A binder for this site on a transcriptional repressor from a Phycisphaerae bacterium faces a mixed chemical problem. Acidic and basic side chains lie among hydrophobic ones and exposed loop backbone, and any polar group that gets buried needs a partner to replace the water it loses.

The target sequence is: MVTDAQNPADRDDQAAADQGSFGDSRSPLVSRLRSRLRMEGLRCTPQRLAIYETLCGSSHPTAEELHASVSSRMSMSLATVYNTLDLFSSKGIILRIPSNSGSFRYCGGQRSHMHFQYQGSDRMVDVPLDLGEKIMDSISESVLSEIEERLGVRIDGMDVQFMGTSSSGQEVVDS

The starting design, a helical minibinder of 78 residues, is: GEEEEEKIMVRRLRISYSESLNQVRKLLRKGEYKSAYGTILDAYNDLPEEKKKYFVLLIPLFLKEFAEEEKKRKKKKN

In silico complex, binder last:
């Protein structure tokens, strides 16, 4: 191989930008993924960038939901999406979360643990990170401590699920 | 005071990052130390600047707990 043209980590970000709207070198997401993949000794391909950026803008998608979303901007197989998600989760770049449906869901650079479930559909979206942080900041520490004392436990995590309907009749992708 | 606020903020970060910390635990058990470090660094870099100091306090506490967990696991295994 005269040059590793298939390895965007060895090339200018302009080559990745030709794959649609992905790979903007000023993006914090692009910078993080490039640095992380370099640390792991992995190539930062346009497909990996596209998957990562799309995932980070999504709310716990399945591989199929992510494939549908990313394919609107860059052609790739479902197998490529699965393999990339497996790689990223095995390295801790993303989180793989079991679901009740038996399919895995994935969480990217956002660490949201609050969701909104649309009643009457399977659609679930993340509460925006800034609003989730406001909710977390409003929880009484003394009440959390009382739960721990009464149950004899330490709270190590929390999942919050809101449920309801769209006020406009349309379901959002990420609120 | 300030020490109490630190404890509150560290606790909130532990709860908020529980899934990431569980991922780090799994990576450490597999001997994937570079990946564990990268996962911690990603979480640190995601934080607003004013919260990063509390994350720095959280990590040694987390690693101490992990070490105790592994000591118990080795005991059972032996």

All structures and changes in binding described here come from computer prediction, not from experiment.

What does R12H do in the binder's first helix? The candidate is predicted to bind better than the start and becomes the current lead. Arg12 forms salt bridges with target Asp137 and Glu141, whereas His12 rests against target Met136. A compact ring may suit this spot better than a long, charged chain.

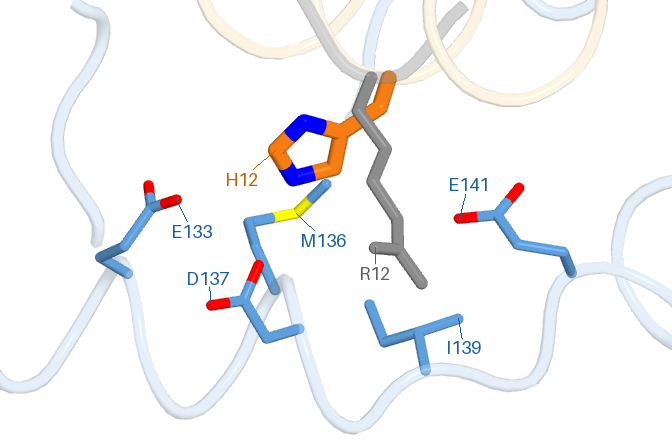
R12H near target Met136, Asp137 and Glu141, with the old side chain gray, the new one orange and target residues blue. Dashes in these pictures mark polar contacts in a single prediction; the discussion ignores those that don't recur across predictions.

How does L27F/E65T fare? Its predicted affinity is far lower, so the current lead stays. Phe27 extends leucine's contact with target Lys91 to Ser90 and Gly92, but Thr65, in the third helix, gives up a salt bridge to target Arg154. Either mutation could be responsible.

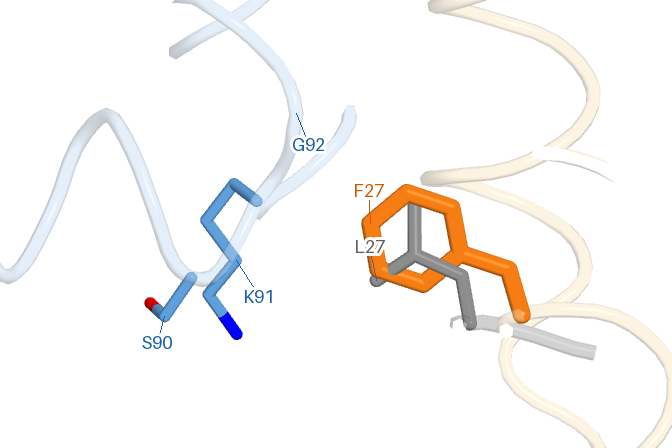
L27F beside target Ser90, Lys91 and Gly92.

What about R11L/H12L/T39N? This candidate scores below the current lead. Leu11 touches target Leu144 and Ile155 but cannot keep arginine's salt bridges to target Glu141 and Glu148. Leu12 only grazes target Met136, and Asn39 loses threonine's hydrogen bonds to target Arg36 and Gly92. The lost polar pairings plausibly contribute.

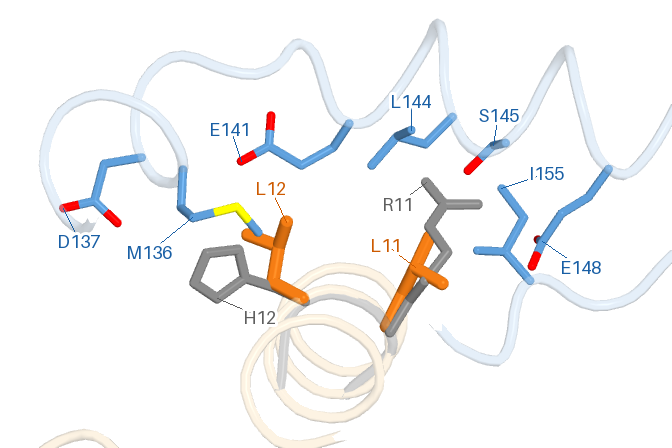
R11L/H12L near target Met136, Glu141, Leu144 and Glu148.

What follows from R14Q? Predicted affinity is essentially unchanged, and the binder keeps Arg14. Glutamine removes both a salt bridge to target Asp156 and a like-charge encounter with target Arg154, effects that may cancel.

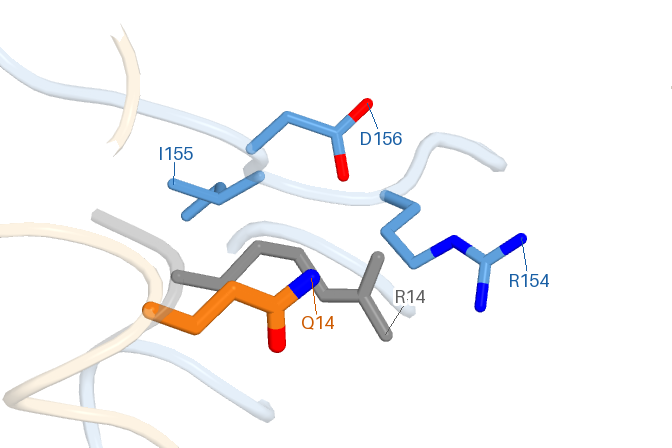
R14Q beside target Arg154 and Asp156.

How does S20M/R29K/D46E compare? It is predicted to bind far worse and has no reliable modelled placement. In the current lead, Ser20 hydrogen-bonds to target Gln110, while positions 29 and 46 make no lasting contact. Methionine might crowd the serine's site, but no new contacts are available to confirm this.

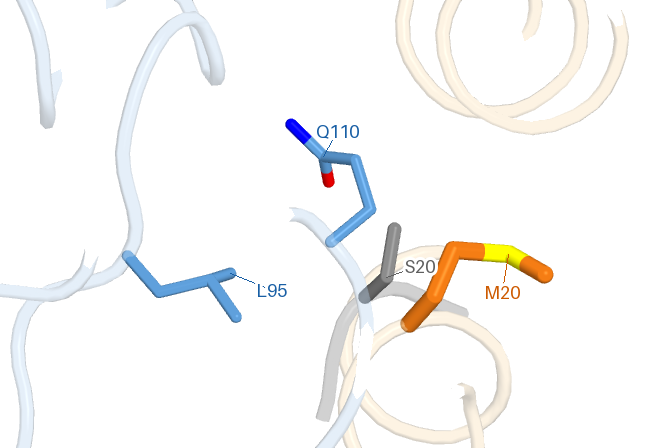
S20M, laid onto the earlier design's pose, near target Leu95 and Gln110.

What happens with G38A/N45D in the second helix? The candidate scores far below the current lead. Ala38 presses against target Arg36 and Met39, which glycine merely brushes, while position 45 has no consistent partner before or after. The binder's Tyr17 also loses contact with target Gln110 and Arg111, suggesting a shifted fit.

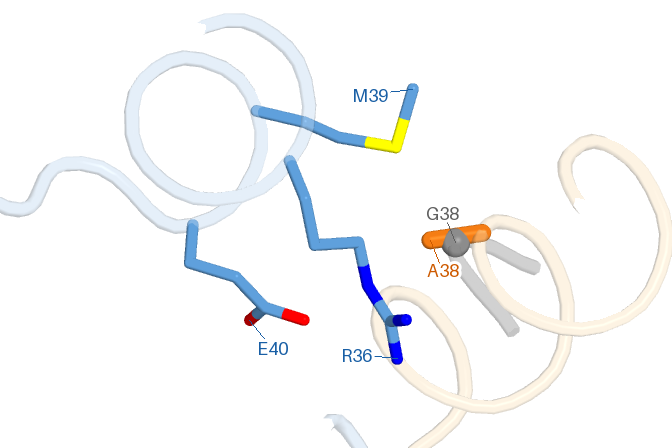
G38A against target Arg36, Met39 and Glu40.

What does I15F/E19K bring? Predicted affinity is higher, and this becomes the current lead. Phe15 keeps isoleucine's contacts with target Met136, Ile155, Gly157 and Met158 and adds Leu144 and Asp156. Lys19 turns a like-charge pairing with target Asp159 into a salt bridge. Fuller packing and matched charge could both help.

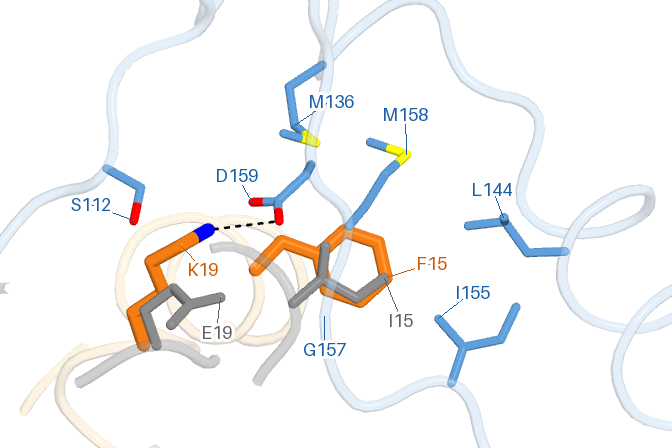
I15F/E19K among target Met136, Leu144, Ile155, Met158 and Asp159.

Where does L27H/T39E/E69H land? It scores far below the current lead, with no dependable pose. Beforehand, the binder's Leu27 and Glu69 make only glancing contacts, whereas Thr39 hydrogen-bonds to target Arg36 and the backbone of Lys91 and Gly92. Glutamate lacks threonine's hydroxyl donor, which is one possible cause.

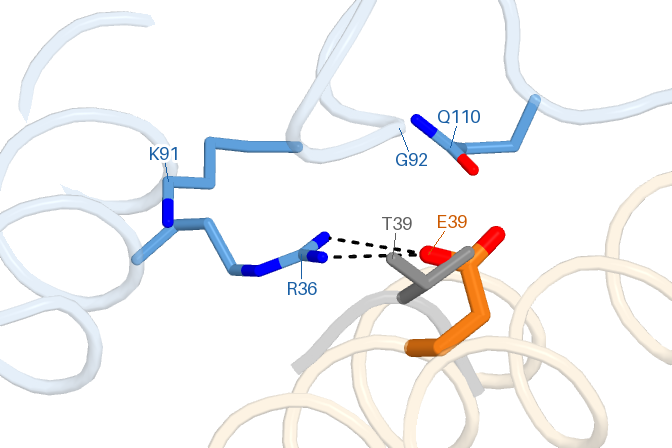
T39E near target Arg36, Lys91 and Gly92.

What is the effect of D42S? The candidate is predicted to bind worse. Serine still touches target Gln110 but forfeits aspartate's salt bridge to target Arg36, apparently offering nothing in exchange.

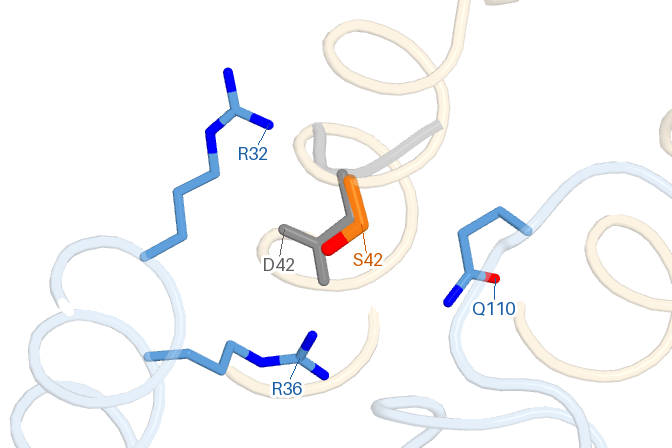
D42S near target Arg32, Arg36 and Gln110.

How does S35G/K51Y turn out? Predicted affinity is far lower. Gly35 loses serine's packing against target Lys91, retains a backbone hydrogen bond to target Glu40, and may loosen the helix. Tyr51 replaces a salt bridge to target Glu133 with a hydrogen bond and packing. Their effects cannot be separated here.

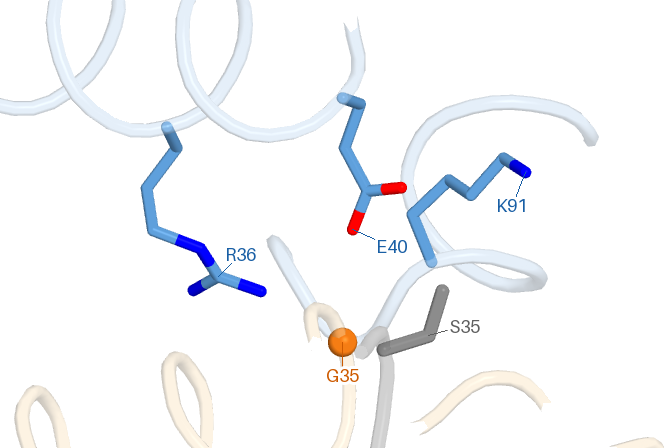
S35G beside target Arg36, Glu40 and Lys91.

What comes of F15I/E65H? It scores below the current lead. Ile15 no longer reaches target Leu144 or Asp156, and His65 loses the salt bridge to target Arg154. This fits a preference for both the ring and the acid, without isolating either.

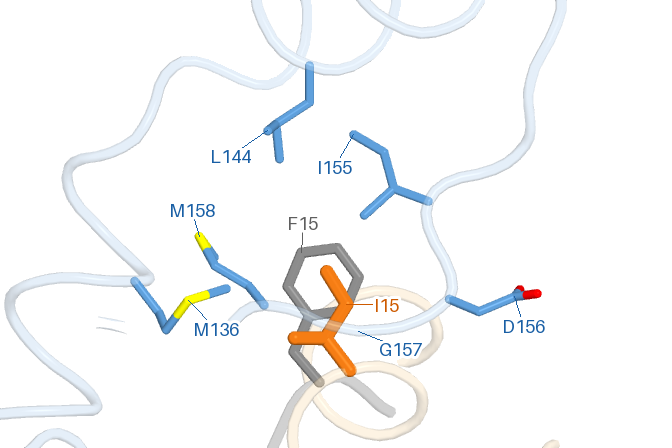
F15I among target Met136, Leu144, Ile155 and Met158.

And Y17M/D46N/K51Y? This candidate is predicted to bind far worse. Met17 abandons tyrosine's contacts with target Gln110 and Arg111. Asn46 makes only a hydrogen bond to target Arg32, where aspartate forms a salt bridge in the current lead, and Tyr51 scarcely reaches target Glu133. The losses may add up.

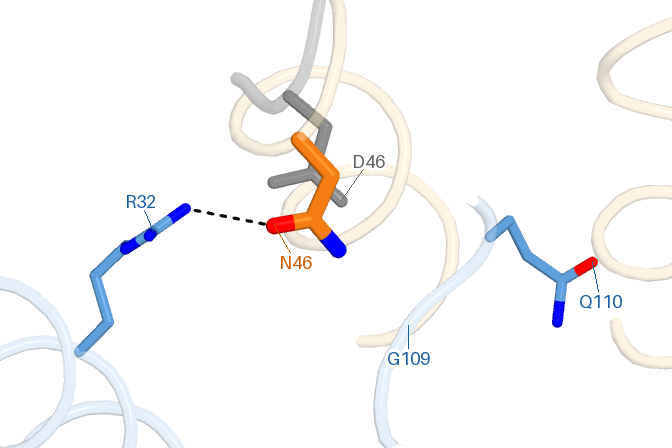
D46N near target Arg32, Gly109 and Gln110.

What does S20V/L27N/T39I do? Its predicted affinity is far lower. Val20 touches target Arg111 but loses serine's hydrogen bonds to target Gln110. Ile39 lies against target Gly92 without threonine's hydrogen bonds, and position 27 remains marginal. Removing two hydroxyls probably leaves polar target groups short of partners.

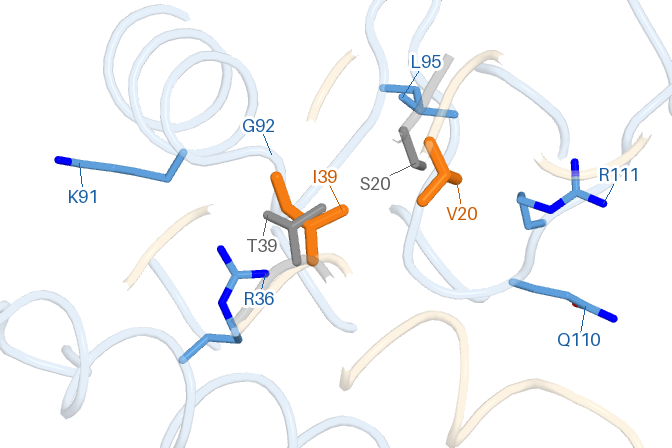
S20V/T39I near target Arg36, Gly92, Gln110 and Arg111.

How does Q23V/D42F/D46E perform? It is predicted to bind better and becomes the current lead. Val23 gives up a hydrogen bond to the backbone of target Ser89. Phe42 trades the salt bridge to target Arg36 for packing against target Arg32, Arg36 and Ile93, while still touching Gln110. Glu46 leaves target Arg32 and hydrogen-bonds to the backbone of target Gln110 and Arg111.

Aromatic rings can lie favorably against arginines, and glutamate reaches farther than aspartate, so both are plausible contributors. D46E also appears in an earlier low-scoring candidate, which suggests that its companions matter.

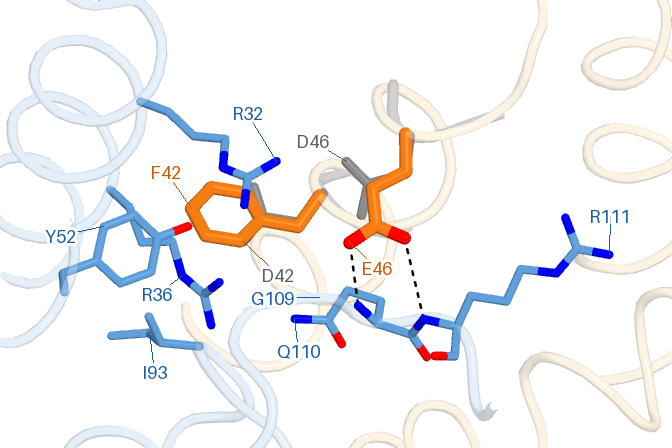
D42F/D46E among target Arg32, Arg36, Ile93, Gln110 and Arg111.

What does E46T change? The candidate scores far below the current lead. Threonine touches target Arg32 but loses the backbone hydrogen bonds to target Gln110 and Arg111, and the binder's Ser20 also lets go of Gln110. Glutamate's reach appears to secure this loop.

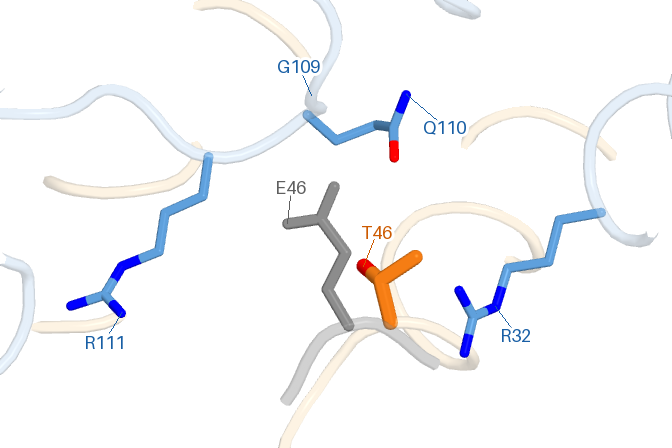
E46T near target Arg32, Gln110 and Arg111.

What does G38A do by itself? Predicted affinity is far lower. Alanine again meets target Arg36 and Met39, while the binder's Ser20 and Ser35 lose hydrogen bonds to target Gln110 and Arg36, respectively. Even a methyl group seems to disturb the close fit, which could also explain G38A/N45D.

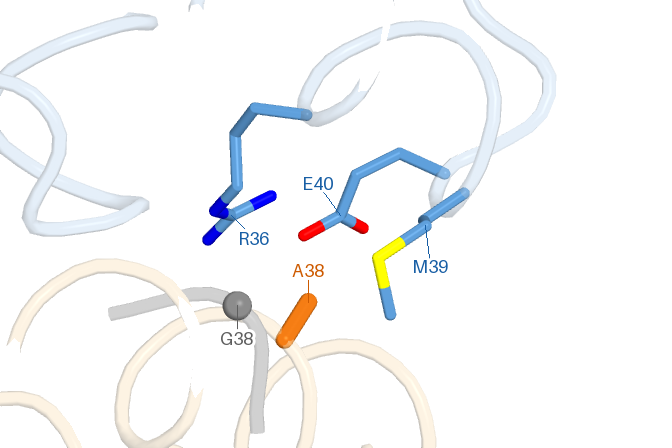
G38A beside target Arg36, Met39 and Glu40.

How does R25K compare? It scores about level with the current lead, which keeps Arg25. Either side chain places a positive charge near target Arg154, so the local chemistry hardly changes.

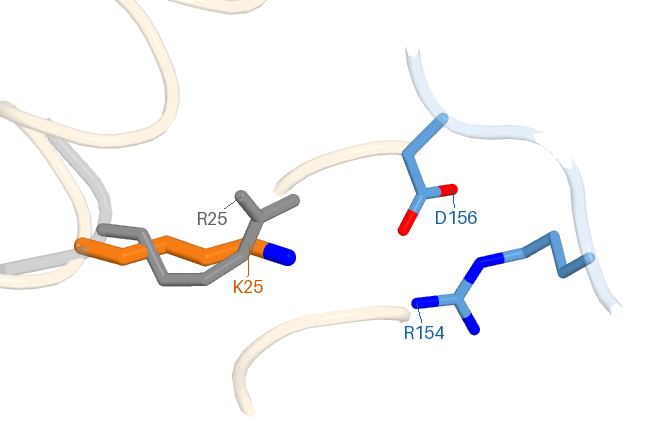
R25K near target Arg154 and Asp156.

What happens with S35E/F42D? The candidate is predicted to bind far worse. Glu35 pairs with target Arg38 in place of serine's contacts with target Arg36, Glu40 and Lys91. Asp42 only skims target Arg32, losing the ring's broad packing. The second helix appears displaced, and either mutation may be the cause.

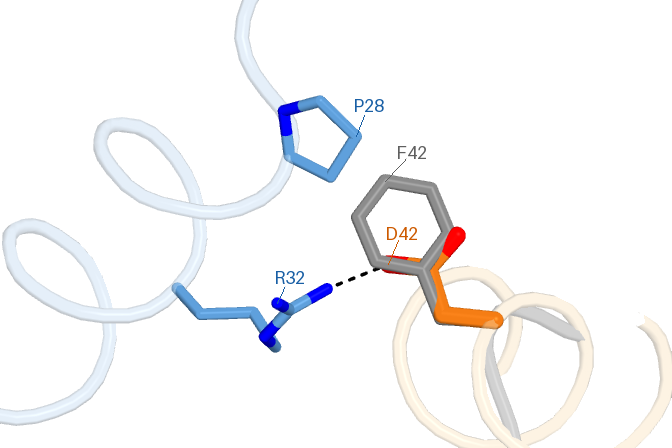
F42D near target Pro28 and Arg32, with the old binder laid onto the new pose.

The best design overall carries R12H/I15F/E19K/Q23V/D42F/D46E. It is predicted to bind far better than the start, with a confidently modelled interface.

Its sequence is: GEEEEEKIMVRHLRFSYSKSLNVVRKLLRKGEYKSAYGTILFAYNELPEEKKKYFVLLIPLFLKEFAEEEKKRKKKKN

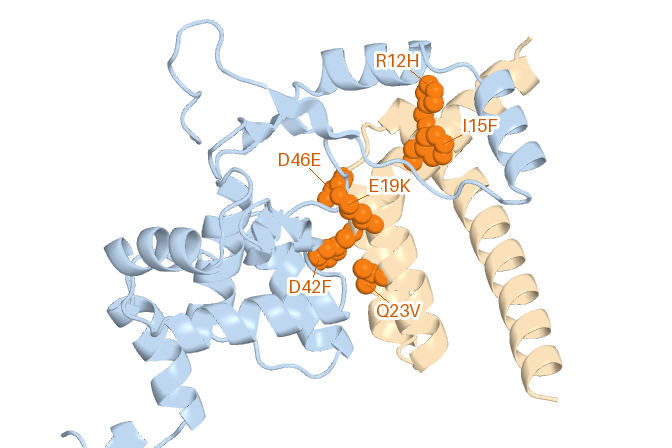
The final complex, with the target pale blue, the binder pale orange and side chains that differ from the start as orange spheres.

The predictions favor a binder with two aromatic anchors: Phe15 in the hydrophobic patch around target Met136, Leu144 and Met158, and Phe42 against target Arg32, Arg36 and Ile93. They also favor histidine over arginine at binder position 12, a long acid at 46 to reach the backbone of target Gln110 and Arg111, and glycine at 38, where space seems tight.

Support for the remaining positions is less direct because they change only in groups. The binder's small hydroxyl residues Ser20, Ser35 and Thr39 hydrogen-bond to the target, and its Tyr17 covers target Gln110 and Arg111. Its Arg11, Lys19, Lys51 and Glu65 meet opposite charges on target Glu141, Asp159, Glu133 and Arg154, respectively. Binder positions 14 and 25 tolerate the mutations tried.

For predicted affinity, avoid adding bulk at 38, shortening the side chain at 46, stripping the hydroxyls, or giving up a salt bridge with nothing in return.